# Reshaping an antibody Fv against a type 3 secretion system pilotin

The target is a type 3 secretion system pilotin from Gammaproteobacteria, possibly a single domain of it: MLLPLALLLGGCVSQPAPMSPKVTVGGSVGGVSLQARQAQLRLRLYAVVQGRMQTIAERRYRVSGLPLRYAFDLEVDRLEGEALYLRTELSWVGVAAVQASAWQQVAAGVDERVRLVRRDCFPNCTAARPEERSGND

The starting design is an antibody Fv: VH: EVQLVESGGGLVQPGGSLRLSCEASEITFRYKFSNWVRQAPGKGLEWVSIIDDGGLIFYADSVKGRFTISRDNSKNTMYLQMNSLRAEDTAVYYCARGGEMFVFSFWGQGTLVTVSS VL: QSVLTQPPSVSAAPGQKVTISCSGSSSINDDENVSWYQQLPGTAPKLLIYDTSVRRSGIPDRFSGSKSGTSATLGITGLQTGDEADYYCGTEDDKVPEIVFGGGTKLTVL

Predicted starting complex, target first:
């Protein structure tokens, strides 16, 4: 018999709090060709928590093709009514360097399409190509 | 050649205000992120604020609520409005830009802000 | 709050090799990238290395970067007197979107 003691104490039984509603932040990631390579996508979801922007969730996907469907299932209480931001980074498996990335504001309940922006060194960011454009190009 | 030129530094009393500017000579389209980084005399580097080309903005906790970063794309210029200045804000302020959020490919030569009573 | 620790100074003779370490309690593992900056006396910092090991264009290959465990390393071979500078590592904080710099290392070439 597994009864919470609060349920046995009478007419004002302590009820479990209602489970917080959940919302989904999700969509697709695309905008570059993986050129038959294996890649890792790192997705970080940020929110303002007590006045400070913080990572509130992270997802990692190993992929061989795009688009990728992604999702974060979050309790509404964790969102505190603040704006959400999604940071997406693509790297090749076995290579630490970011090849393409995106940063964008997102909303729950919206199909949020991420379009990766290639770095200048894409797809060979370990080749020491500068990430800036100069007037010498 | 890429050049970033800061201006607007000077001597100010605690509680005062200054506005810094950073003008880029040739870069308008490739550098997504613009940053302010400061260095107190004889000390290390401290990141202050970032703005991207879409208007996303972040601040270090030490300046939040007092400093405002902004950008005027028609002038290829970034600004830092500094209010309620404190002695610990004394530093050389560098503008730094790049295509990655926290990778600083280009730096200006800095502008000195001195906050002293 | 993340802290990056660097030795305050290192020294070596011209032509030799030196390494500069950068270690942190919370910034570090396989997925966090490290950048390295050189600051010559009286000048602004200059990017040497980004993404832990990728040299910026125009930086000689005697500069190298690597990472192992919770520590990153800048290596400089064939030391020249013009390498005498302060060197800073930087990495993004693991929780908030900001960069943290190490305290800096003064390199003296004797």
């Amino acid at each position: 018999m597994l009864l919470p003691l609060a349920l046995l104490l009478g007419g004002c039984v302590s009820q479990p709090a209602p489970m917080s509603p959940k919302v989904t932040v999700g969509g697709s990631v695309g905008g570059v060709s993986l050129q038959a390579r294996q890649a890792q996508l790192r997705l970080r979801l940020y929110a303002v928590v007590q006045g400070r922007m913080q990572t509130i969730a992270e997802r990692r996907y190993r992929v061989s093709g795009l688009p990728l469907r992604y999702a974060f299932d979050l309790e509404v209480d964790r969102l505190e009514g603040e704006a959400l931001y999604l940071r997406t980074e693509l790297s090749w498996v076995g290579v630490a360097a970011v090849q393409a990335s995106a940063w964008q504001q997102v909303a729950a309940g919206v199909d949020e399409r991420v379009r990766l922006v290639r770095r200048d060194c894409f797809p060979n960011c370990t080749a020491a190509r500068p990430e800036e454009r100069s007037g010498n190009d | 050649e890429v050049q970033l030129v800061e201006s607007g530094g000077g001597l100010v009393q605690p509680g005062g205000s200054l506005r810094l500017s950073c003008e880029a000579s040739e870069i308008t389209f490739r550098y997504k992120f613009s940053n302010w980084v400061r260095q107190a005399p004889g000390k290390g580097l401290e990141w202050v604020s970032i703005i991207d080309d879409g208007g996303l903005i972040f601040y270090a906790d030490s300046v939040k609520g007092r400093f405002t970063i902004s950008r005027d794309n028609s002038k290829n210029t970034m600004y830092l409005q500094m209010n309620s200045l404190r002695a610990e804000d004394t530093a050389v302020y560098y503008c730094a830009r790049g295509g990655e959020m926290f990778v600083f490919s280009f730096w200006g030569q800095g502008t000195l802000v001195t906050v002293s009573s | 709050q993340s802290v990056l620790t660097q030795p305050p100074s290192v020294s070596a003779a011209p032509g030799q090799k030196v390494t500069i370490s950068c270690s942190g309690s919370s910034s570090i593992n396989d997925d966090e990238n490290v950048s390295w900056y050189q600051q010559l006396p009286g000048t602004a910092p200059k990017l040497l290395i980004y993404d832990t090991s990728v040299r910026r264009s125009g930086i000689p290959d005697r500069f190298s970067g690597s990472k192992s465990g919770t520590s990153a390393t800048l290596g400089i071979t064939g030391l020249q007197t013009g390498d005498e500078a302060d060197y800073y590592c930087g990495t993004e904080d693991d929780k908030v979107p900001e960069i943290v710099f190490g305290g800096g290392t003064k390199l003296t070439v004797l």

Nothing here is measured; structures and binding effects are all computational predictions. Numbering runs sequentially along each chain. H: and L: mark the binder's heavy and light chains, and unprefixed residues belong to the target.

The Fv sits across an arginine-rich set of strands and nearby loops. Its acidic side chains pair with R42, R44, R52, R60, R87 and R119, while CDR-H2, CDR-H3 and CDR-L3 cover a patch formed by Y46, M53, Y85 and W103. Each mutant is built on the current lead and compared with it.

## 1. H:G99->D + H:F106->I + L:Y50->E

H:G99 and H:F106, in CDR-H3, have no steady target contact, while framework L:Y50 rests on R119. The predicted verdict is improved binding, and this becomes the current lead. The pose shifts: both new acids pair with R129, and L:E50 also with R119. Charge complementarity probably helps, although H:D99 lies near D120 and no substitution is tested alone.

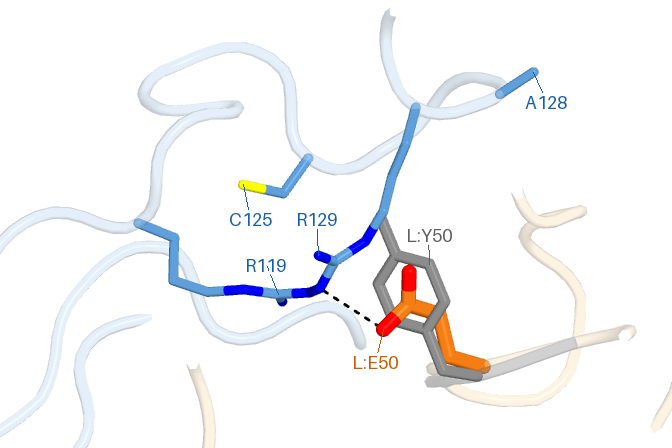
L:Y50->E near R119 and R129, with the old side chain gray, the new one orange and target residues blue. Throughout, dashed lines are the polar contacts of just the one model drawn; the text counts only contacts that most of the models share.

## 2. H:E100->V + L:E50->H

H:E100 lies against R119, and L:E50 bridges to R119 and R129. The modelled association seems to improve, so both substitutions stay. H:V100 keeps the packing and L:H50 hydrogen-bonds to R119. H:D99 leaves R129 to meet R119 and the D120 backbone. Removing two acids may relieve a crowding of negative charge.

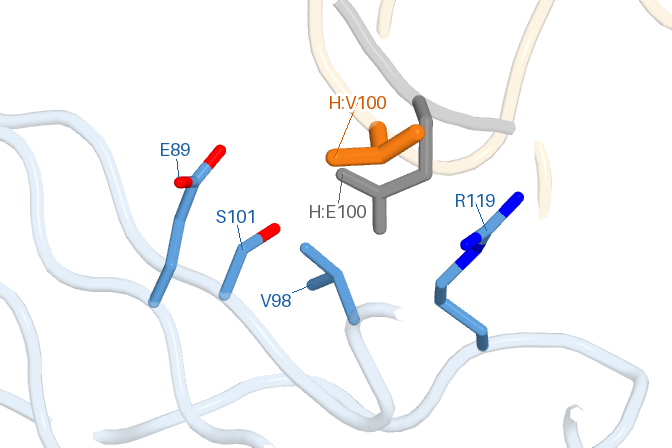
H:E100->V beside V98 and R119.

## 3. H:V103->A + L:D51->N

H:V103 in CDR-H3 only grazes R119. L:D51 in CDR-L2 touches A97, hydrogen-bonds to the V98 backbone and forms a salt bridge with R119. The pair strongly disfavors predicted binding and is dropped. No reliable pose emerges. I suspect the lost charge, since asparagine keeps aspartate's shape, but the alanine could contribute.

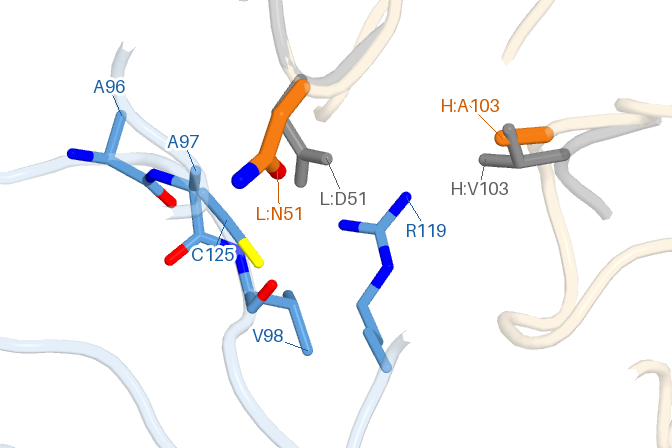
L:D51->N + H:V103->A laid onto the earlier pose, near A97, V98 and R119.

## 4. H:M101->S

This CDR-H3 methionine leans on R87 and W103. The computed consequence for complex formation is essentially no difference, so methionine stays. Serine hydrogen-bonds to R87 and still touches W103. Extra packing from H:I50 and H:F102 may offset the smaller side chain and two lost contacts with R52.

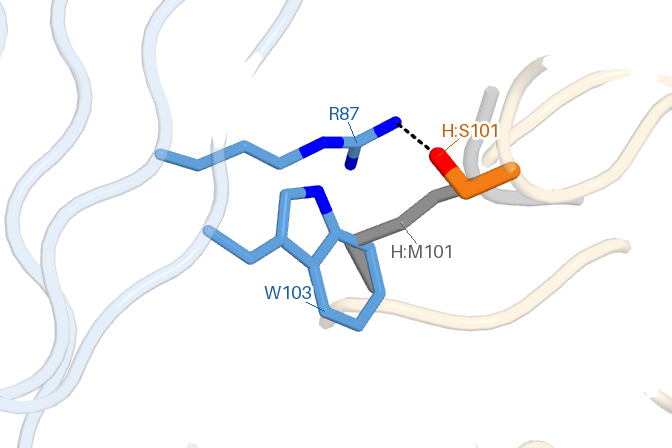
H:M101->S beside R87 and W103.

## 5. L:P97->F

This CDR-L3 proline sits against Y46 and M53. Under the substitution, predicted binding is much better, giving a new lead. Phenylalanine keeps both contacts, reaches W103 and adds a main-chain hydrogen bond with M53. The ring probably fills out the hydrophobic patch, and replacing proline also supplies a backbone NH.

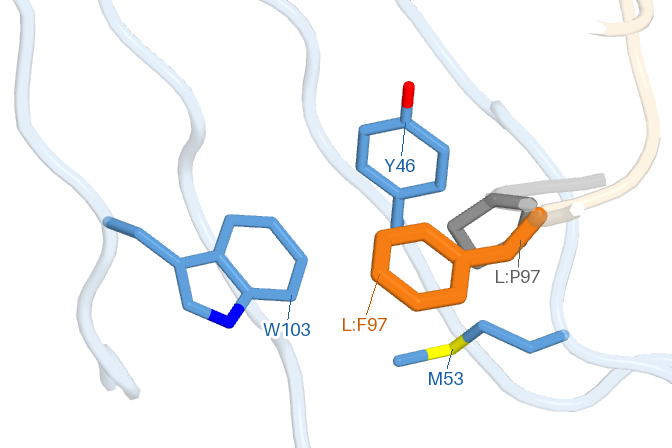
L:P97->F among Y46, M53 and W103.

## 6. H:D52->T

In the current lead, this CDR-H2 aspartate lies against W103. The predicted verdict is reduced binding, and aspartate is retained. Threonine still touches W103, so the contacts do not explain the loss.

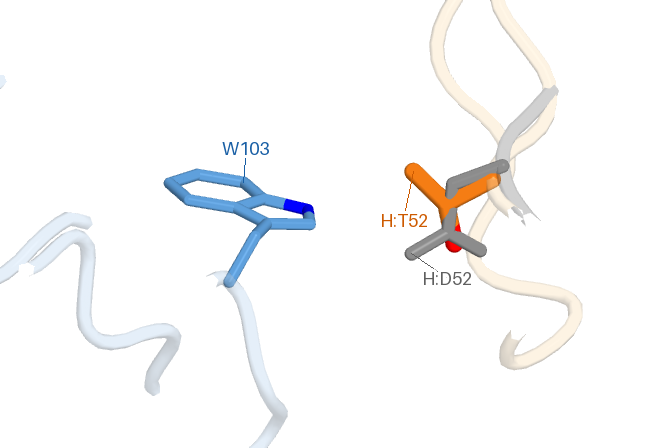
H:D52->T next to W103.

## 7. L:S57->A

This CDR-L2 serine just brushes E132. With alanine, the modelled association seems to hold, and the lead is unchanged. The methyl group meets A128 and E132, but such peripheral contacts apparently add little.

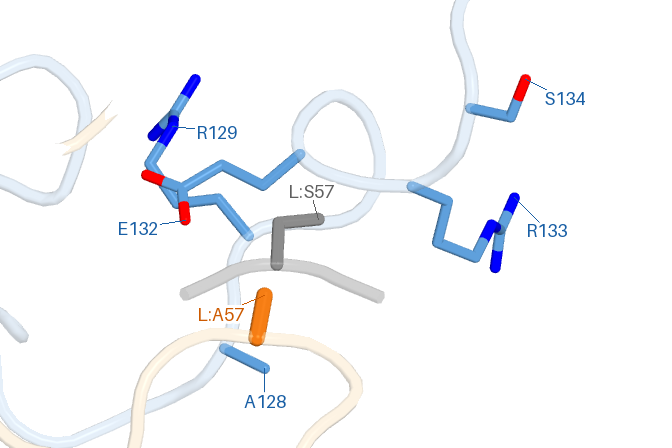
L:S57->A near A128 and E132.

## 8. H:D52->F

The aspartate against W103 now gives way to a ring. This strongly disfavors predicted binding and is discarded. Phenylalanine touches W103, but H:F33 loses that tryptophan and H:L56 loses Q104, suggesting crowding. Since the much smaller threonine also loses ground, aspartate's charge or shape may matter too.

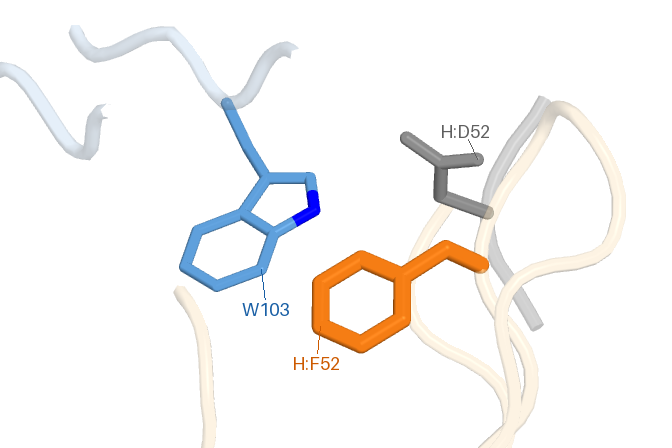
H:D52->F next to W103.

## 9. H:R30->Y + L:E32->D

H:R30 in CDR-H1 pairs with D120, and L:E32 in CDR-L1 with R42 and R44. The computed consequence is no real difference, and neither substitution is kept. Tyrosine lies on R119 and D120, while the shorter acid trades both arginines for A96. A new salt bridge from L:D31 to R42 may compensate.

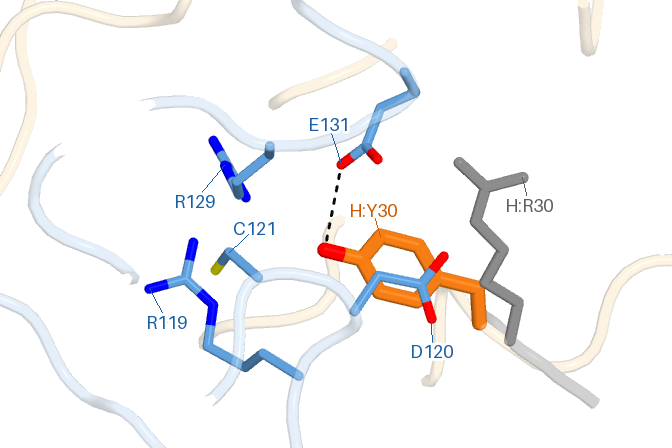
H:R30->Y near R119 and D120.

## 10. H:R30->G + H:K32->S

H:R30 pairs with D120, while its CDR-H1 neighbor H:K32 lightly touches S101 and V117. Predicted binding is about unaffected, so the lead stands. Neither replacement makes steady contact, though H:Y31 now meets D120. Both long basic side chains look dispensable.

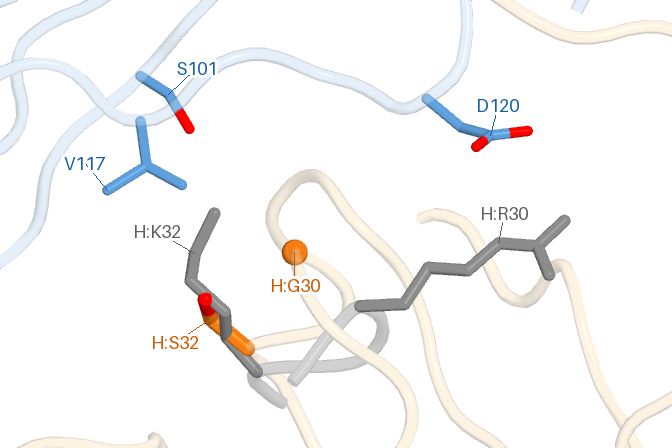
H:R30->G + H:K32->S near S101, V117 and D120.

## 11. L:N33->V + L:D51->F + L:K95->Y

L:N33 in CDR-L1 skims A96 and V98, and L:D51 holds A97, V98 and R119. L:K95 in CDR-L3 touches Q54 and shares a main-chain hydrogen bond with T55. The predicted verdict is sharply reduced binding, and all three are rejected. There is no dependable pose to inspect. Losing L:D51 is again plausible as a cause, but is not isolated.

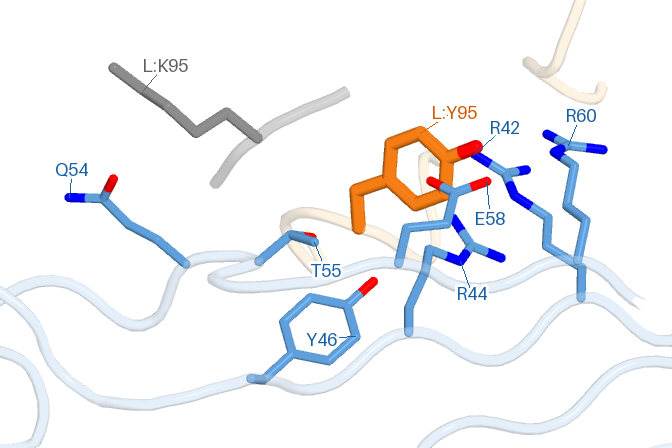
L:K95->Y laid onto the earlier pose, near Q54 and T55.

## 12. H:D99->I + L:F97->V

H:D99 engages R119 and the D120 backbone, while L:F97 spans Y46, M53 and W103. The modelled association seems to deteriorate badly, so both are restored. Isoleucine touches only E131. Valine keeps Y46, M53 and the main-chain bond but misses W103, as do H:F33 and H:D52. The lost salt bridge, the lost ring or both could be responsible.

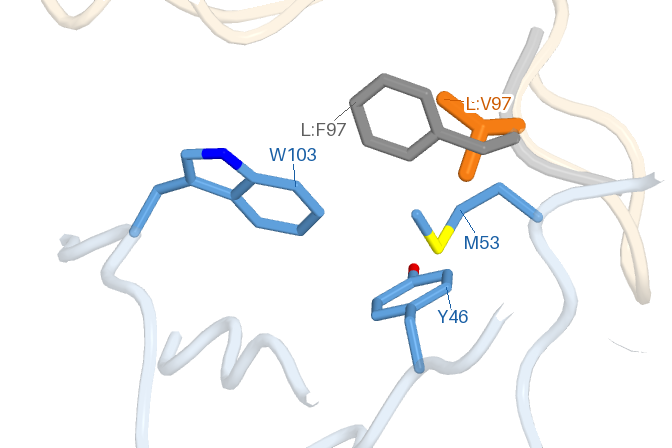
L:F97->V among Y46, M53 and W103.

## 13. H:R30->L

Here the arginine paired with D120 changes alone. Leucine has a roughly neutral influence on predicted binding and is not adopted. It touches D120 without a salt bridge, which suggests, like the tyrosine and glycine mutants, that this ion pair is worth little.

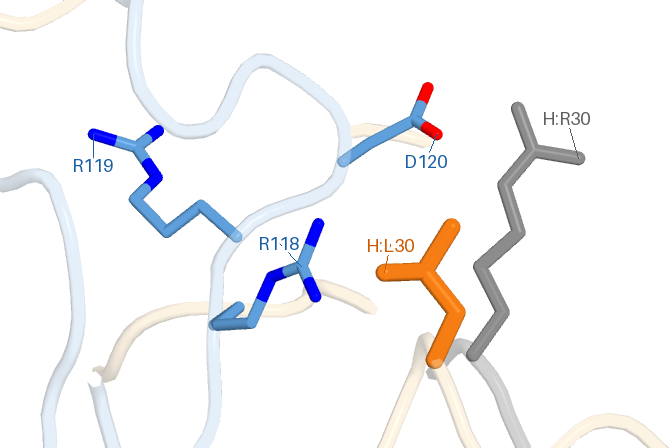
H:R30->L near R119 and D120.

## 14. L:S53->N + L:R56->P

Neither CDR-L2 residue has a steady target contact. The computed consequence is a gain, and the mutant becomes the current lead. Asparagine reaches A127, while proline makes no lasting contact. Proline might stiffen the loop, and losing an arginine might suit this basic target, but the contributions cannot be separated.

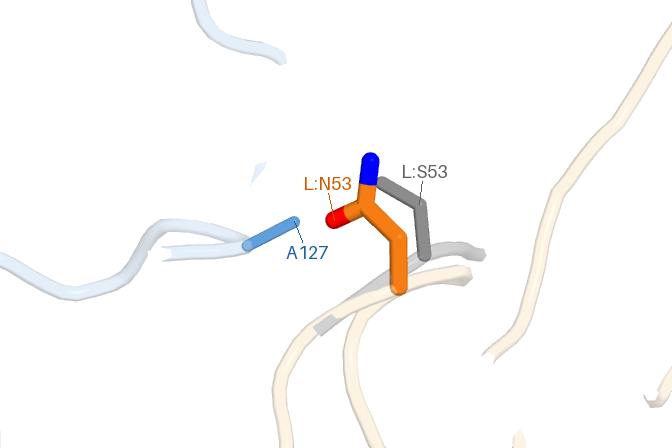
L:S53->N beside A127.

## 15. H:F58->Y + L:D51->L

H:F58 in CDR-H2 covers M53, Y85 and W103, and L:D51 still holds A97, V98 and R119. Predicted binding is much worse, and the lead stays. No trustworthy pose results. Leucine cannot make aspartate's polar bonds, which may be explanation enough, so the added hydroxyl cannot be judged.

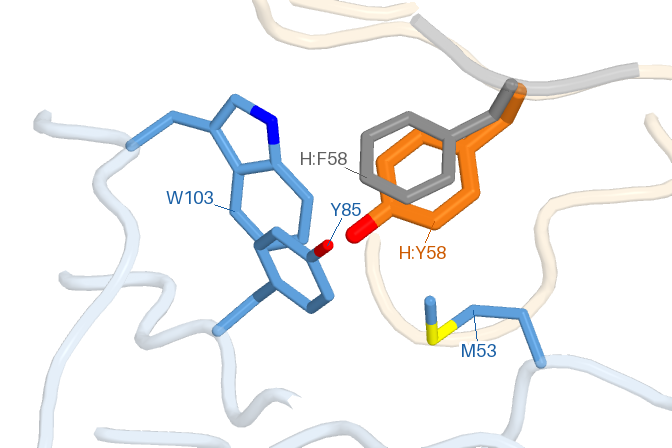
H:F58->Y laid onto the earlier pose, near M53, Y85 and W103.

## 16. L:D51->K + L:F97->G

L:D51 pairs with R119, and L:F97 fills the patch beside W103. The predicted verdict is greatly reduced binding, and neither is kept. Again the complex has no convincing pose. Lysine would put positive charge beside R119 and glycine would remove the ring, and either could be costly.

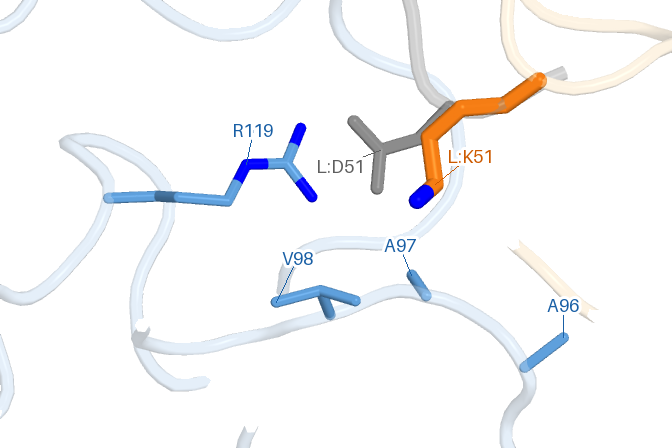
L:D51->K near A97, V98 and R119.

## What this target wants

The best design overall is mutant 14: VH: EVQLVESGGGLVQPGGSLRLSCEASEITFRYKFSNWVRQAPGKGLEWVSIIDDGGLIFYADSVKGRFTISRDNSKNTMYLQMNSLRAEDTAVYYCARGDVMFVFSIWGQGTLVTVSS VL: QSVLTQPPSVSAAPGQKVTISCSGSSSINDDENVSWYQQLPGTAPKLLIHDTNVRPSGIPDRFSGSKSGTSATLGITGLQTGDEADYYCGTEDDKVFEIVFGGGTKLTVL

It carries H:G99->D + H:E100->V + H:F106->I + L:Y50->H + L:S53->N + L:R56->P + L:P97->F. Its modelled interface is confident, and its predicted binding is far better than the starting design's.

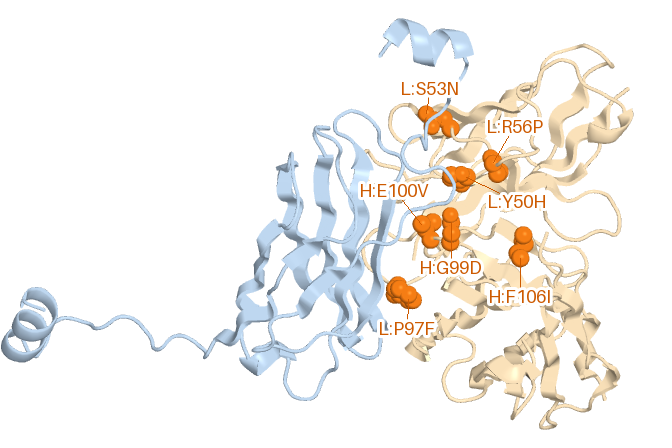
The whole final complex, target pale blue and binder pale orange, with side chains that differ from the start as orange spheres.

The predictions favor hydrophobic cover over Y46, M53, Y85 and W103. An aromatic ring at L:97 gives the clearest single gain, working alongside H:F33, H:L56 and H:F58. Within that cluster, H:52 prefers aspartate to threonine or phenylalanine.

At R119, they favor aspartates at L:51 and H:99, flanked by uncharged H:V100 and L:H50, so more acid is not always better. Every mutant replacing L:D51 loses a reliable pose, though each carries other substitutions. Further acids meet the arginines on the strands, and the asparagine and proline in CDR-L2 help as a pair.

H:30, H:32, H:101 and L:57 tolerate the changes tried. On these predictions, the things to avoid are removing the charge at L:51, shrinking L:97 and putting bulk at H:52.